# Substitutions in a minibinder against a bacterial DUF5615 protein

The target is a bacterial DUF5615 domain-containing protein.

Target sequence: MRFKTDENLHPELAEFLRENGHDALTVWDQGLRGRADSDLAAACRSERRAMVTLDVGFADIRTYTPKQFAGLVVLRVTNQSRQSILPVAAQILNLLKSEPLIGQLWVVEDSNVRVREG

Starting binder sequence: MTVEELIKRIEGSPALRKRGAEEMLAERGESFSRKGRNPYYAFKYMVRVAAEEEGIEASDDEVSDLAMEILQRARKDPELLRRLLQ

Co-folded model of the target and the binder:
Amino acid sequence: MRFKTDENLHPELAEFLRENGHDALTVWDQGLRGRADSDLAAACRSERRAMVTLDVGFADIRTYTPKQFAGLVVLRVTNQSRQSILPVAAQILNLLKSEPLIGQLWVVEDSNVRVREG
Amino acid sequence: MTVEELIKRIEGSPALRKRGAEEMLAERGESFSRKGRNPYYAFKYMVRVAAEEEGIEASDDEVSDLAMEILQRARKDPELLRRLLQ
Repeated sequence: MRFKTDENLHPELAEFLRENGHDALTVWDQGLRGRADSDLAAACRSERRAMVTLDVGFADIRTYTPKQFAGLVVLRVTNQSRQSILPVAAQILNLLKSEPLIGQLWVVEDSNVRVREG
Repeated sequence: MTVEELIKRIEGSPALRKRGAEEMLAERGESFSRKGRNPYYAFKYMVRVAAEEEGIEASDDEVSDLAMEILQRARKDPELLRRLLQ
């Protein structure tokens, strides 16, 4: 699957996705650092990449309609230590085995996943 | 070793910055731009080398956490980012 991770996310999250066979880019990889949220959302839509972000604003389905995206994954994690972030990446990949992400909003917490359709 | 000490060491060592930049640009048969555009990997390399030079044992997690903190500070301070990577 194709992903784009937000500039605030640990870069090894994208690397973990790539190591597991996914096409994952960071905004650092594409020179998109410091862009407005609407620009990032537009890039994800045009590139057909699921967004992975720490910004809870992307969970507002009135602003970001999940059906318009290849997927929206909003992470609500305690911290971004490597020990905290990589298990969350593994949860994303496990859920992908049994649940669709296209057109969906996933809210992923340290040990929980909530799926919300938009 | 604190993030402040690491930043001072990196700012004071052109050789360390050059080696970090080379690590950031290293090829592995993939798109050159993917790794070479993310300064996290330069910082991770520089932290690893700094720890080795001080004789400090640091796990991959500890090195990663320090590199991430440097990245977060540099994300908020374009001049710092430039100094650490020039």

All structures and changes in binding described here are computed predictions, not measurements.

## Trial 1: D61E/S64H

By the model's reckoning, D61E/S64H binds far more weakly than the starting design and is dropped. In the binder's helix 5, D61 originally forms a salt bridge with target R82 and a hydrogen bond to Q83, while S64 hydrogen-bonds to target H10 and rests against R82. Larger side chains may not fit here, but the variant's placement is too uncertain to tell.

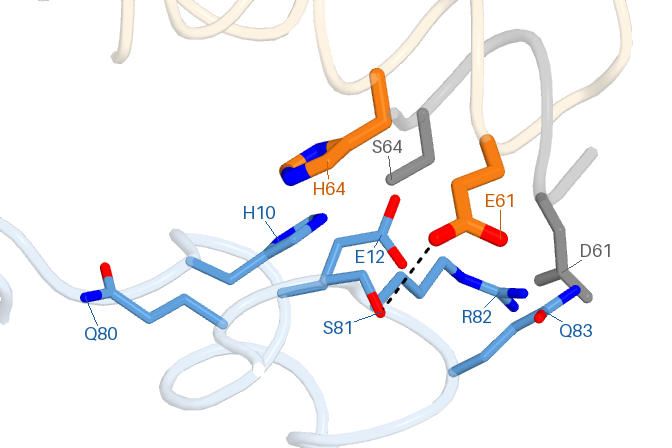
D61E/S64H near target H10, R82 and Q83, with old side chains gray, new ones orange and target residues blue. These views use one predicted model apiece and draw its polar contacts as dashes; a bond that most other predictions lack is treated as absent in the text.

## Trial 2: L71F

Predicted binding under L71F is greatly improved. Leucine and phenylalanine at this helix 5 position both lie against target P11 and W28. With the partners unchanged, the gain probably reflects a better fit of the broad aromatic face to the proline and indole rings. This variant becomes the working design.

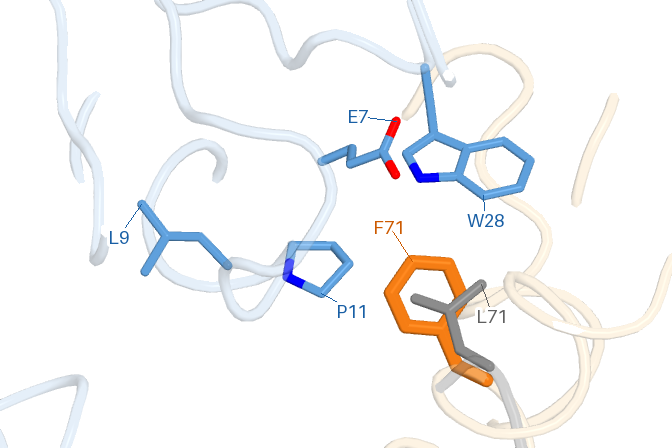
L71F beside target P11 and W28.

## Trial 3: R37K/D65E

If R37K/D65E goes ahead, binding is expected to weaken, so the working design stays. Binder loop residue 37 only grazes the target in either form. In helix 5, D65 touches target S81 and hydrogen-bonds to the R82 backbone, whereas glutamate holds neither contact, perhaps because it overreaches. A new salt bridge from binder D60 to target R82 does not compensate.

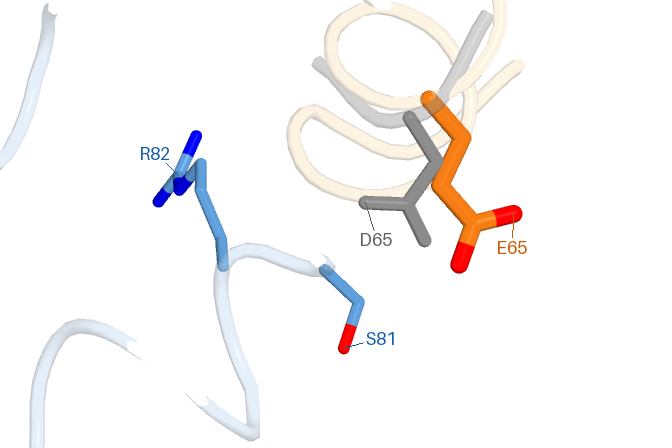
D65E beside target S81 and R82.

## Trial 4: D65S/F71E

The modelled grip of the D65S/F71E variant loosens sharply, and both substitutions are discarded. Serine loses the bond to the target's R82 backbone, and glutamate leaves target P11 and only brushes W28. Binder R75 gains hydrogen bonds while D61 and Q72 lose theirs. A charge facing nonpolar rings is probably costly, although its effect is not isolated.

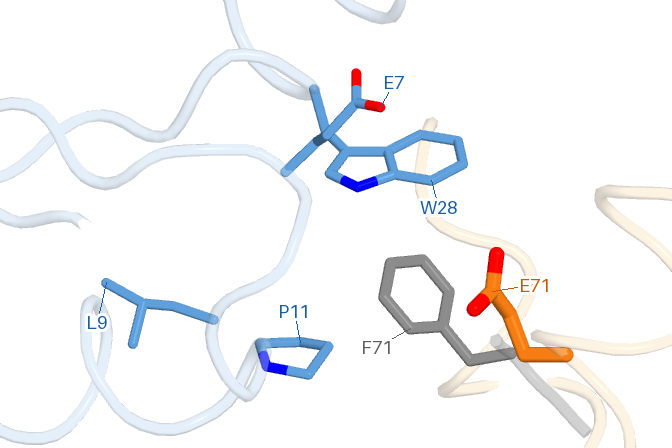
F71E beside target P11 and W28.

## Trial 5: R34D/M68F

Variant R34D/M68F behaves as an improved binder in the prediction and is carried forward. In helix 5, M68 contacts target H10 and P11, and phenylalanine extends that coverage to L9 and Q80. Binder residue 34, in helix 3, gives up only a faint contact with target R18. The ring is the likelier contributor, though binder R28 also gains a salt bridge to target E15.

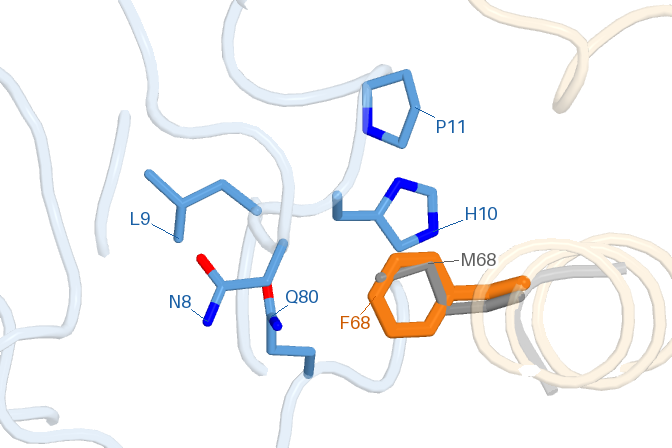
M68F among target L9, H10, P11 and Q80.

## Trial 6: K44Y/F68Y

The K44Y/F68Y variant is computed to be a much weaker binder than the working design and is set aside. Replacing K44 in helix 4 removes a salt bridge with target E12, along with a close approach to the like-charged R82. Binder Y68 adds hydrogen bonds to target Q80 and the N8 backbone but leaves L9, and binder D65 loses its contacts. Either substitution could be responsible.

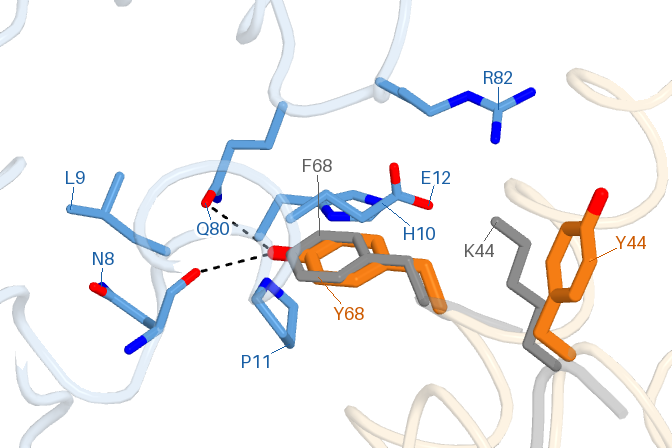
K44Y/F68Y with target N8, L9, E12, Q80 and R82.

## Trial 7: D60K/S64T

Binding under D60K/S64T is predicted to be impaired, so neither helix 5 substitution is kept. Lysine turns a salt bridge with target R82 into a pairing of positive charges. Threonine still touches R82 but lacks serine's hydrogen bonds to target H10 and E12. Repulsion and the lost bonds plausibly both contribute.

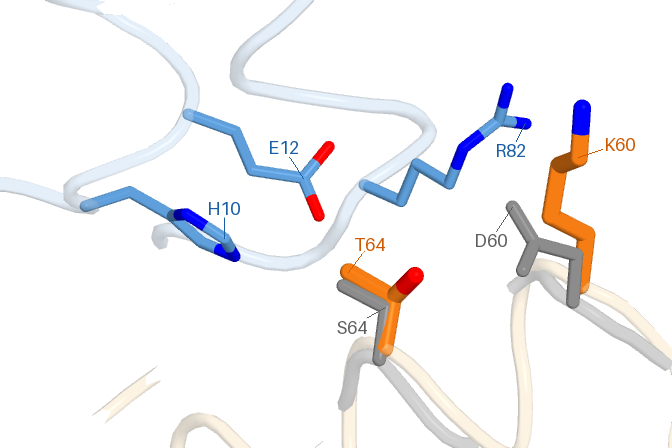
D60K/S64T near target H10, E12 and R82.

## Trial 8: D65S/P78I

If D65S/P78I is made, the working design is expected to remain the better binder, and it is retained. Serine, shorter than aspartate and uncharged, does not hold target S81 or the R82 backbone. Binder I78, in helix 6, merely grazes target R33. The loss at position 65 is the simpler explanation, though removing a proline could also alter the binder's shape.

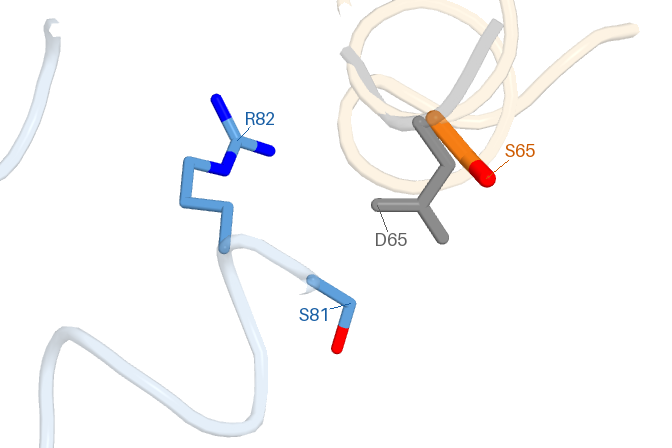
D65S beside target S81 and R82.

## Trial 9: R28K

The predicted grip of the R28K variant neither tightens nor loosens appreciably. From the binder's helix 2, lysine forms the same salt bridge with target E15 as arginine, suggesting that either positive side chain serves. The working design keeps R28.

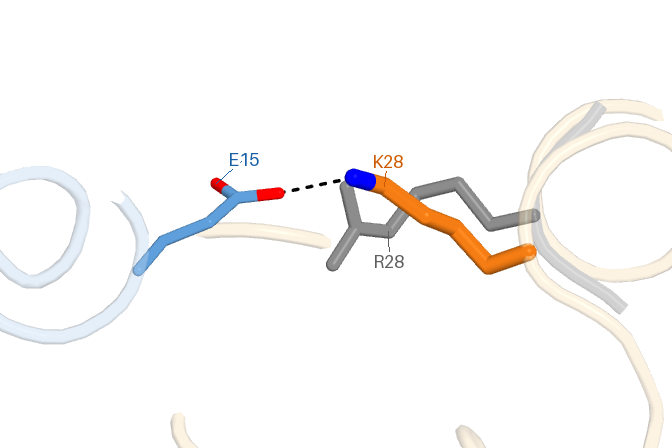
R28K opposite target E15.

## Trial 10: D60Y/F68H

Variant D60Y/F68H is modelled as a compromised binder and is not adopted. Tyrosine lies against target R82 but cannot replace aspartate's salt bridge. Histidine, smaller and more polar than phenylalanine, retains target H10 and Q80 but loses L9 and P11. The costs of lost charge pairing and reduced nonpolar coverage cannot be separated.

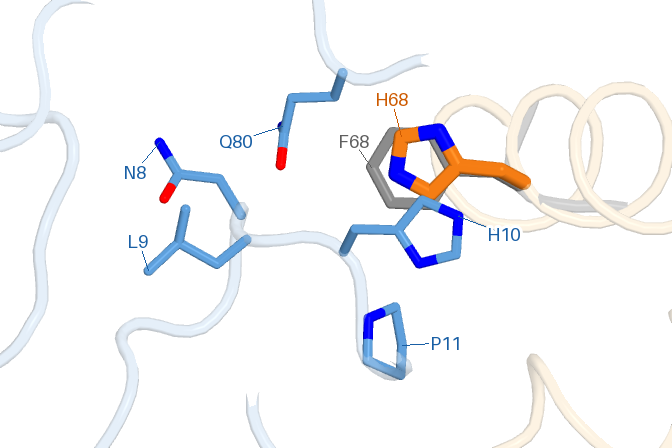
F68H among target L9, H10, P11 and Q80.

## Trial 11: R37Y/D65E

By the model's estimate, R37Y/D65E binds more weakly than the working design, which stands. Tyrosine, like arginine, only skims target W28. Glutamate again loses target S81 and the R82 backbone, and binder S64 loses its bond to target E12. The recurrence suggests that negative charge alone is insufficient at position 65.

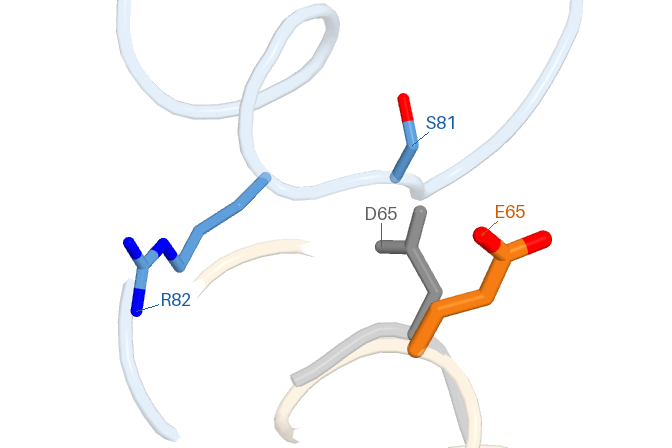
D65E near target S81 and R82.

## Trial 12: N38S/D65T

Computed binding under N38S/D65T is impaired, and the pair is dropped. Serine preserves the binder loop's contact with target P11, but threonine trades aspartate's hold on target S81 and R82 for a glancing touch on Q83. The binder shifts, and its R28, D61 and S64 each lose a polar interaction. This is consistent with D65 helping to position helix 5.

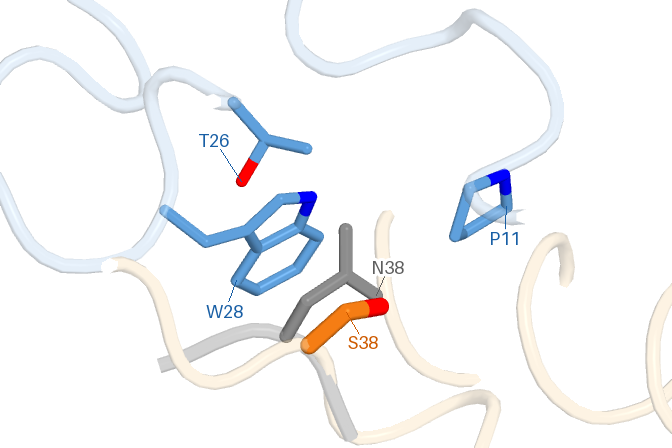
N38S near target P11, T26 and W28.

## Trial 13: R37A

If R37A goes ahead, the working design is expected to be roughly matched as a binder. Arginine only brushes target W28 and alanine makes no lasting contact, so the side chain appears dispensable in the loop as it stands. R37 is retained.

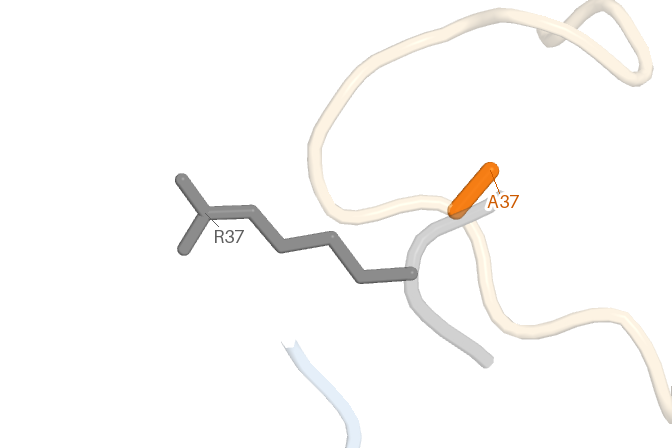
R37A, with the old binder laid onto the new pose.

## Trial 14: D34R/G36F

The modelled grip of the D34R/G36F variant tightens markedly, and it becomes the working design. Where glycine had no stable contact, F36 reaches from the binder loop to target R18, L25 and D29. The backbones of binder R37 and N38 also gain hydrogen bonds to target D29. Residue 34, restored to arginine, has no persistent contact in either form, so the added ring and better-seated loop are the probable cause, although G36F is not tested alone.

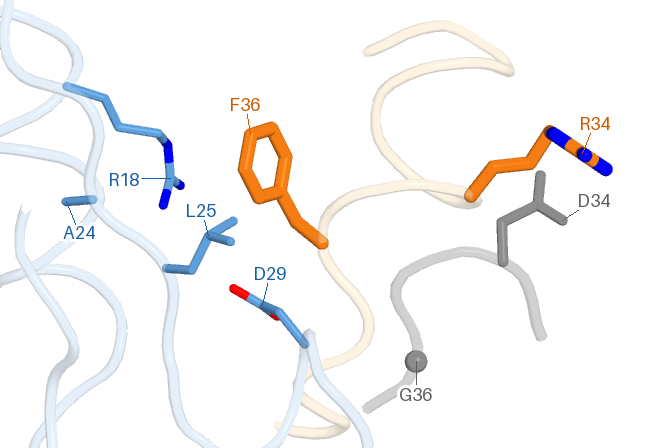
D34R/G36F near target R18, L25 and D29, with the old binder laid onto the new pose.

## Trial 15: R37G/A67S

The R37G/A67S variant is predicted to bind more weakly than the working design and is discarded. Glycine loses the backbone bond to target D29, and binder F36 slips off target R18 and L25. Binder residue 67, in helix 5, engages the target in neither form. Added flexibility may unseat the loop, though an internal effect of A67S remains possible.

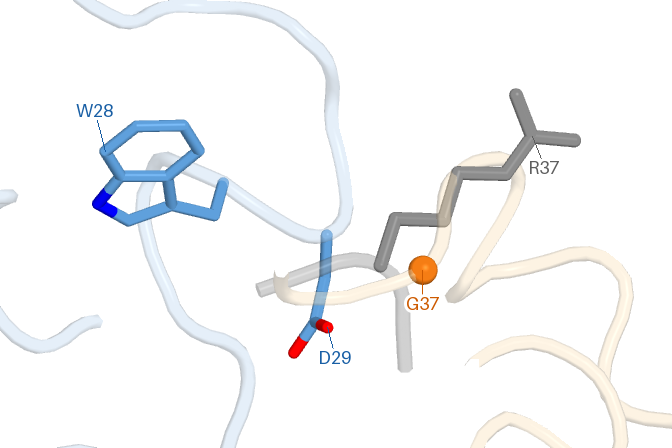
R37G beside target W28 and D29.

## Trial 16: F68Y

Predicted binding under F68Y is severely impaired, so phenylalanine stays. Tyrosine again hydrogen-bonds to target Q80 and the N8 backbone while losing L9, and this time the added hydroxyl is the only change. It may displace the ring or cost more to strip of water than its bonds repay, but the contacts do not fully explain so large a loss.

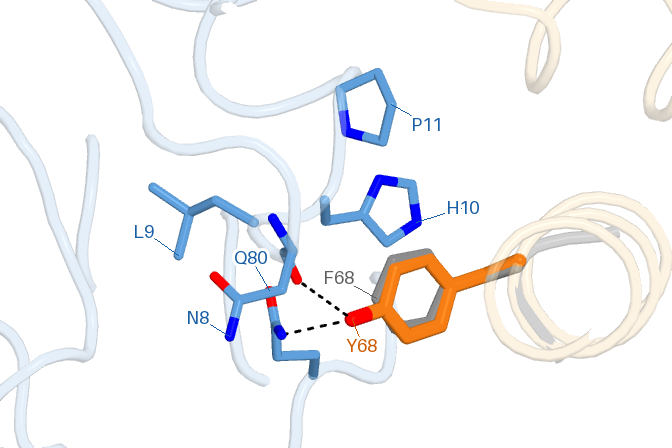
F68Y among target N8, L9, H10, P11 and Q80.

## Trial 17: R37N

If R37N is made, the working design is expected to be the better binder, and it is kept. The backbone bonds from binder residues 37 and 38 to target D29 disappear, and binder F36 again leaves target R18 and L25. Since alanine was tolerated earlier, arginine seems to matter once F36 is present, perhaps by supporting the loop's conformation.

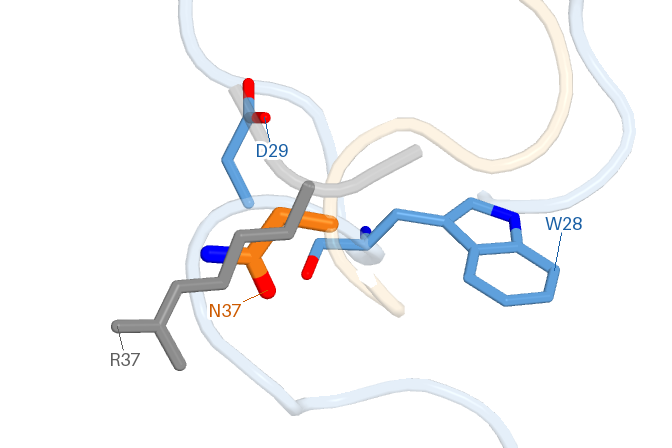
R37N beside target W28 and D29.

## Trial 18: Q72S

The computed grip of the Q72S variant is essentially unchanged, and Q72 is retained. This helix 5 glutamine only skims target N8 and Q80, and serine holds neither, suggesting a peripheral position. Binder F68 also loses target L9 without evident cost, so that contact alone is unlikely to explain the F68Y result.

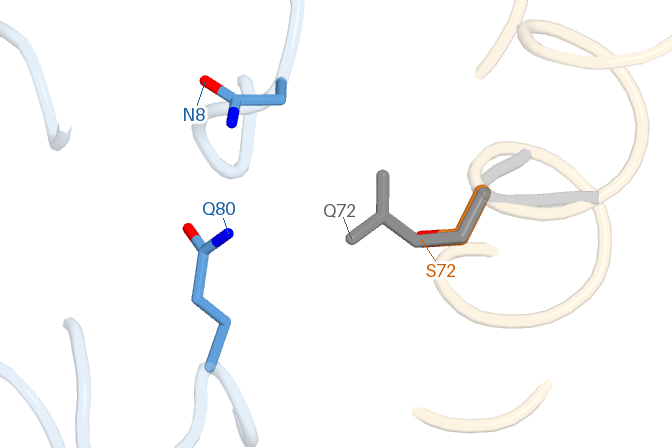
Q72S near target N8 and Q80.

## Trial 19: Y41G

Variant Y41G behaves as a heavily compromised binder in the model and is rejected. In helix 4, Y41 lies against target P11 and E15 and hydrogen-bonds to E15 and the P11 backbone. Glycine removes all of this and may also destabilize the helix. The disruption spreads, as binder R28 loses target E15 and binder F36 moves from target R18 and L25 to G31.

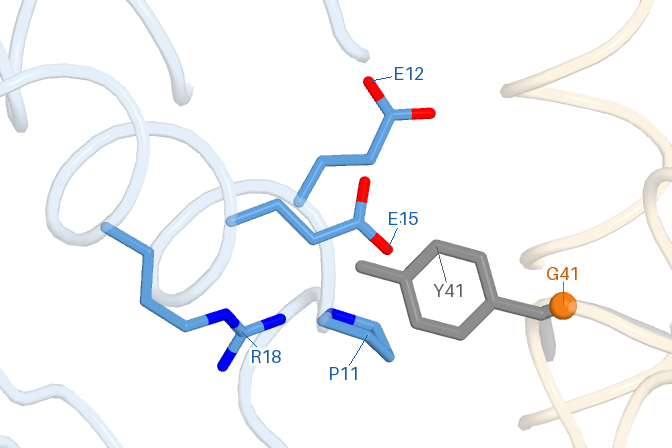
Y41G near target P11, E12, E15 and R18.

## Final design: G36F/M68F/L71F

The best design, from trial 14, differs from the start by G36F/M68F/L71F, since position 34 has returned to arginine. It is predicted to bind far better than the starting design, and its interface is modelled with confidence.

Final binder sequence: MTVEELIKRIEGSPALRKRGAEEMLAERGESFSRKFRNPYYAFKYMVRVAAEEEGIEASDDEVSDLAFEIFQRARKDPELLRRLLQ

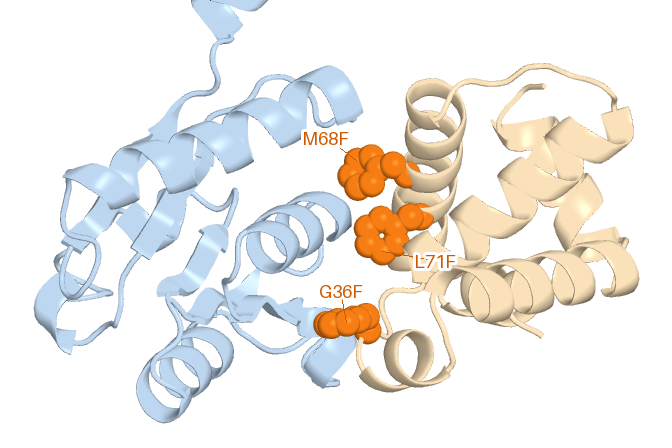
The final complex, with the target pale blue, the binder pale orange and the G36F/M68F/L71F side chains as orange spheres.

The predictions favor phenylalanine at three binder positions: 71 against target W28, 68 across target L9, H10, P11 and Q80, and 36 over target R18, L25 and D29. Of these gains, only that at 71 is isolated. They also favor keeping tyrosine at 41, which combines ring contact with hydrogen bonds at target P11 and E15. Binder P39, Y40, R75 and L81 contact the target too, but are untested.

Around these rings, the favored binder has aspartates at 60, 61 and 65 facing target R82, a small serine at 64 beside target H10, and positive residues at 28 and 44 opposite target E15 and E12. Much of this evidence comes from paired substitutions. Arginine is preferred at 37 once F36 is present, while 72 tolerates serine.

The predictions argue against tyrosine at 68 and glycine at 41 and, less directly, against histidine at 68, a negative charge at 71, a positive charge at 60, and glutamate, serine or threonine at 65.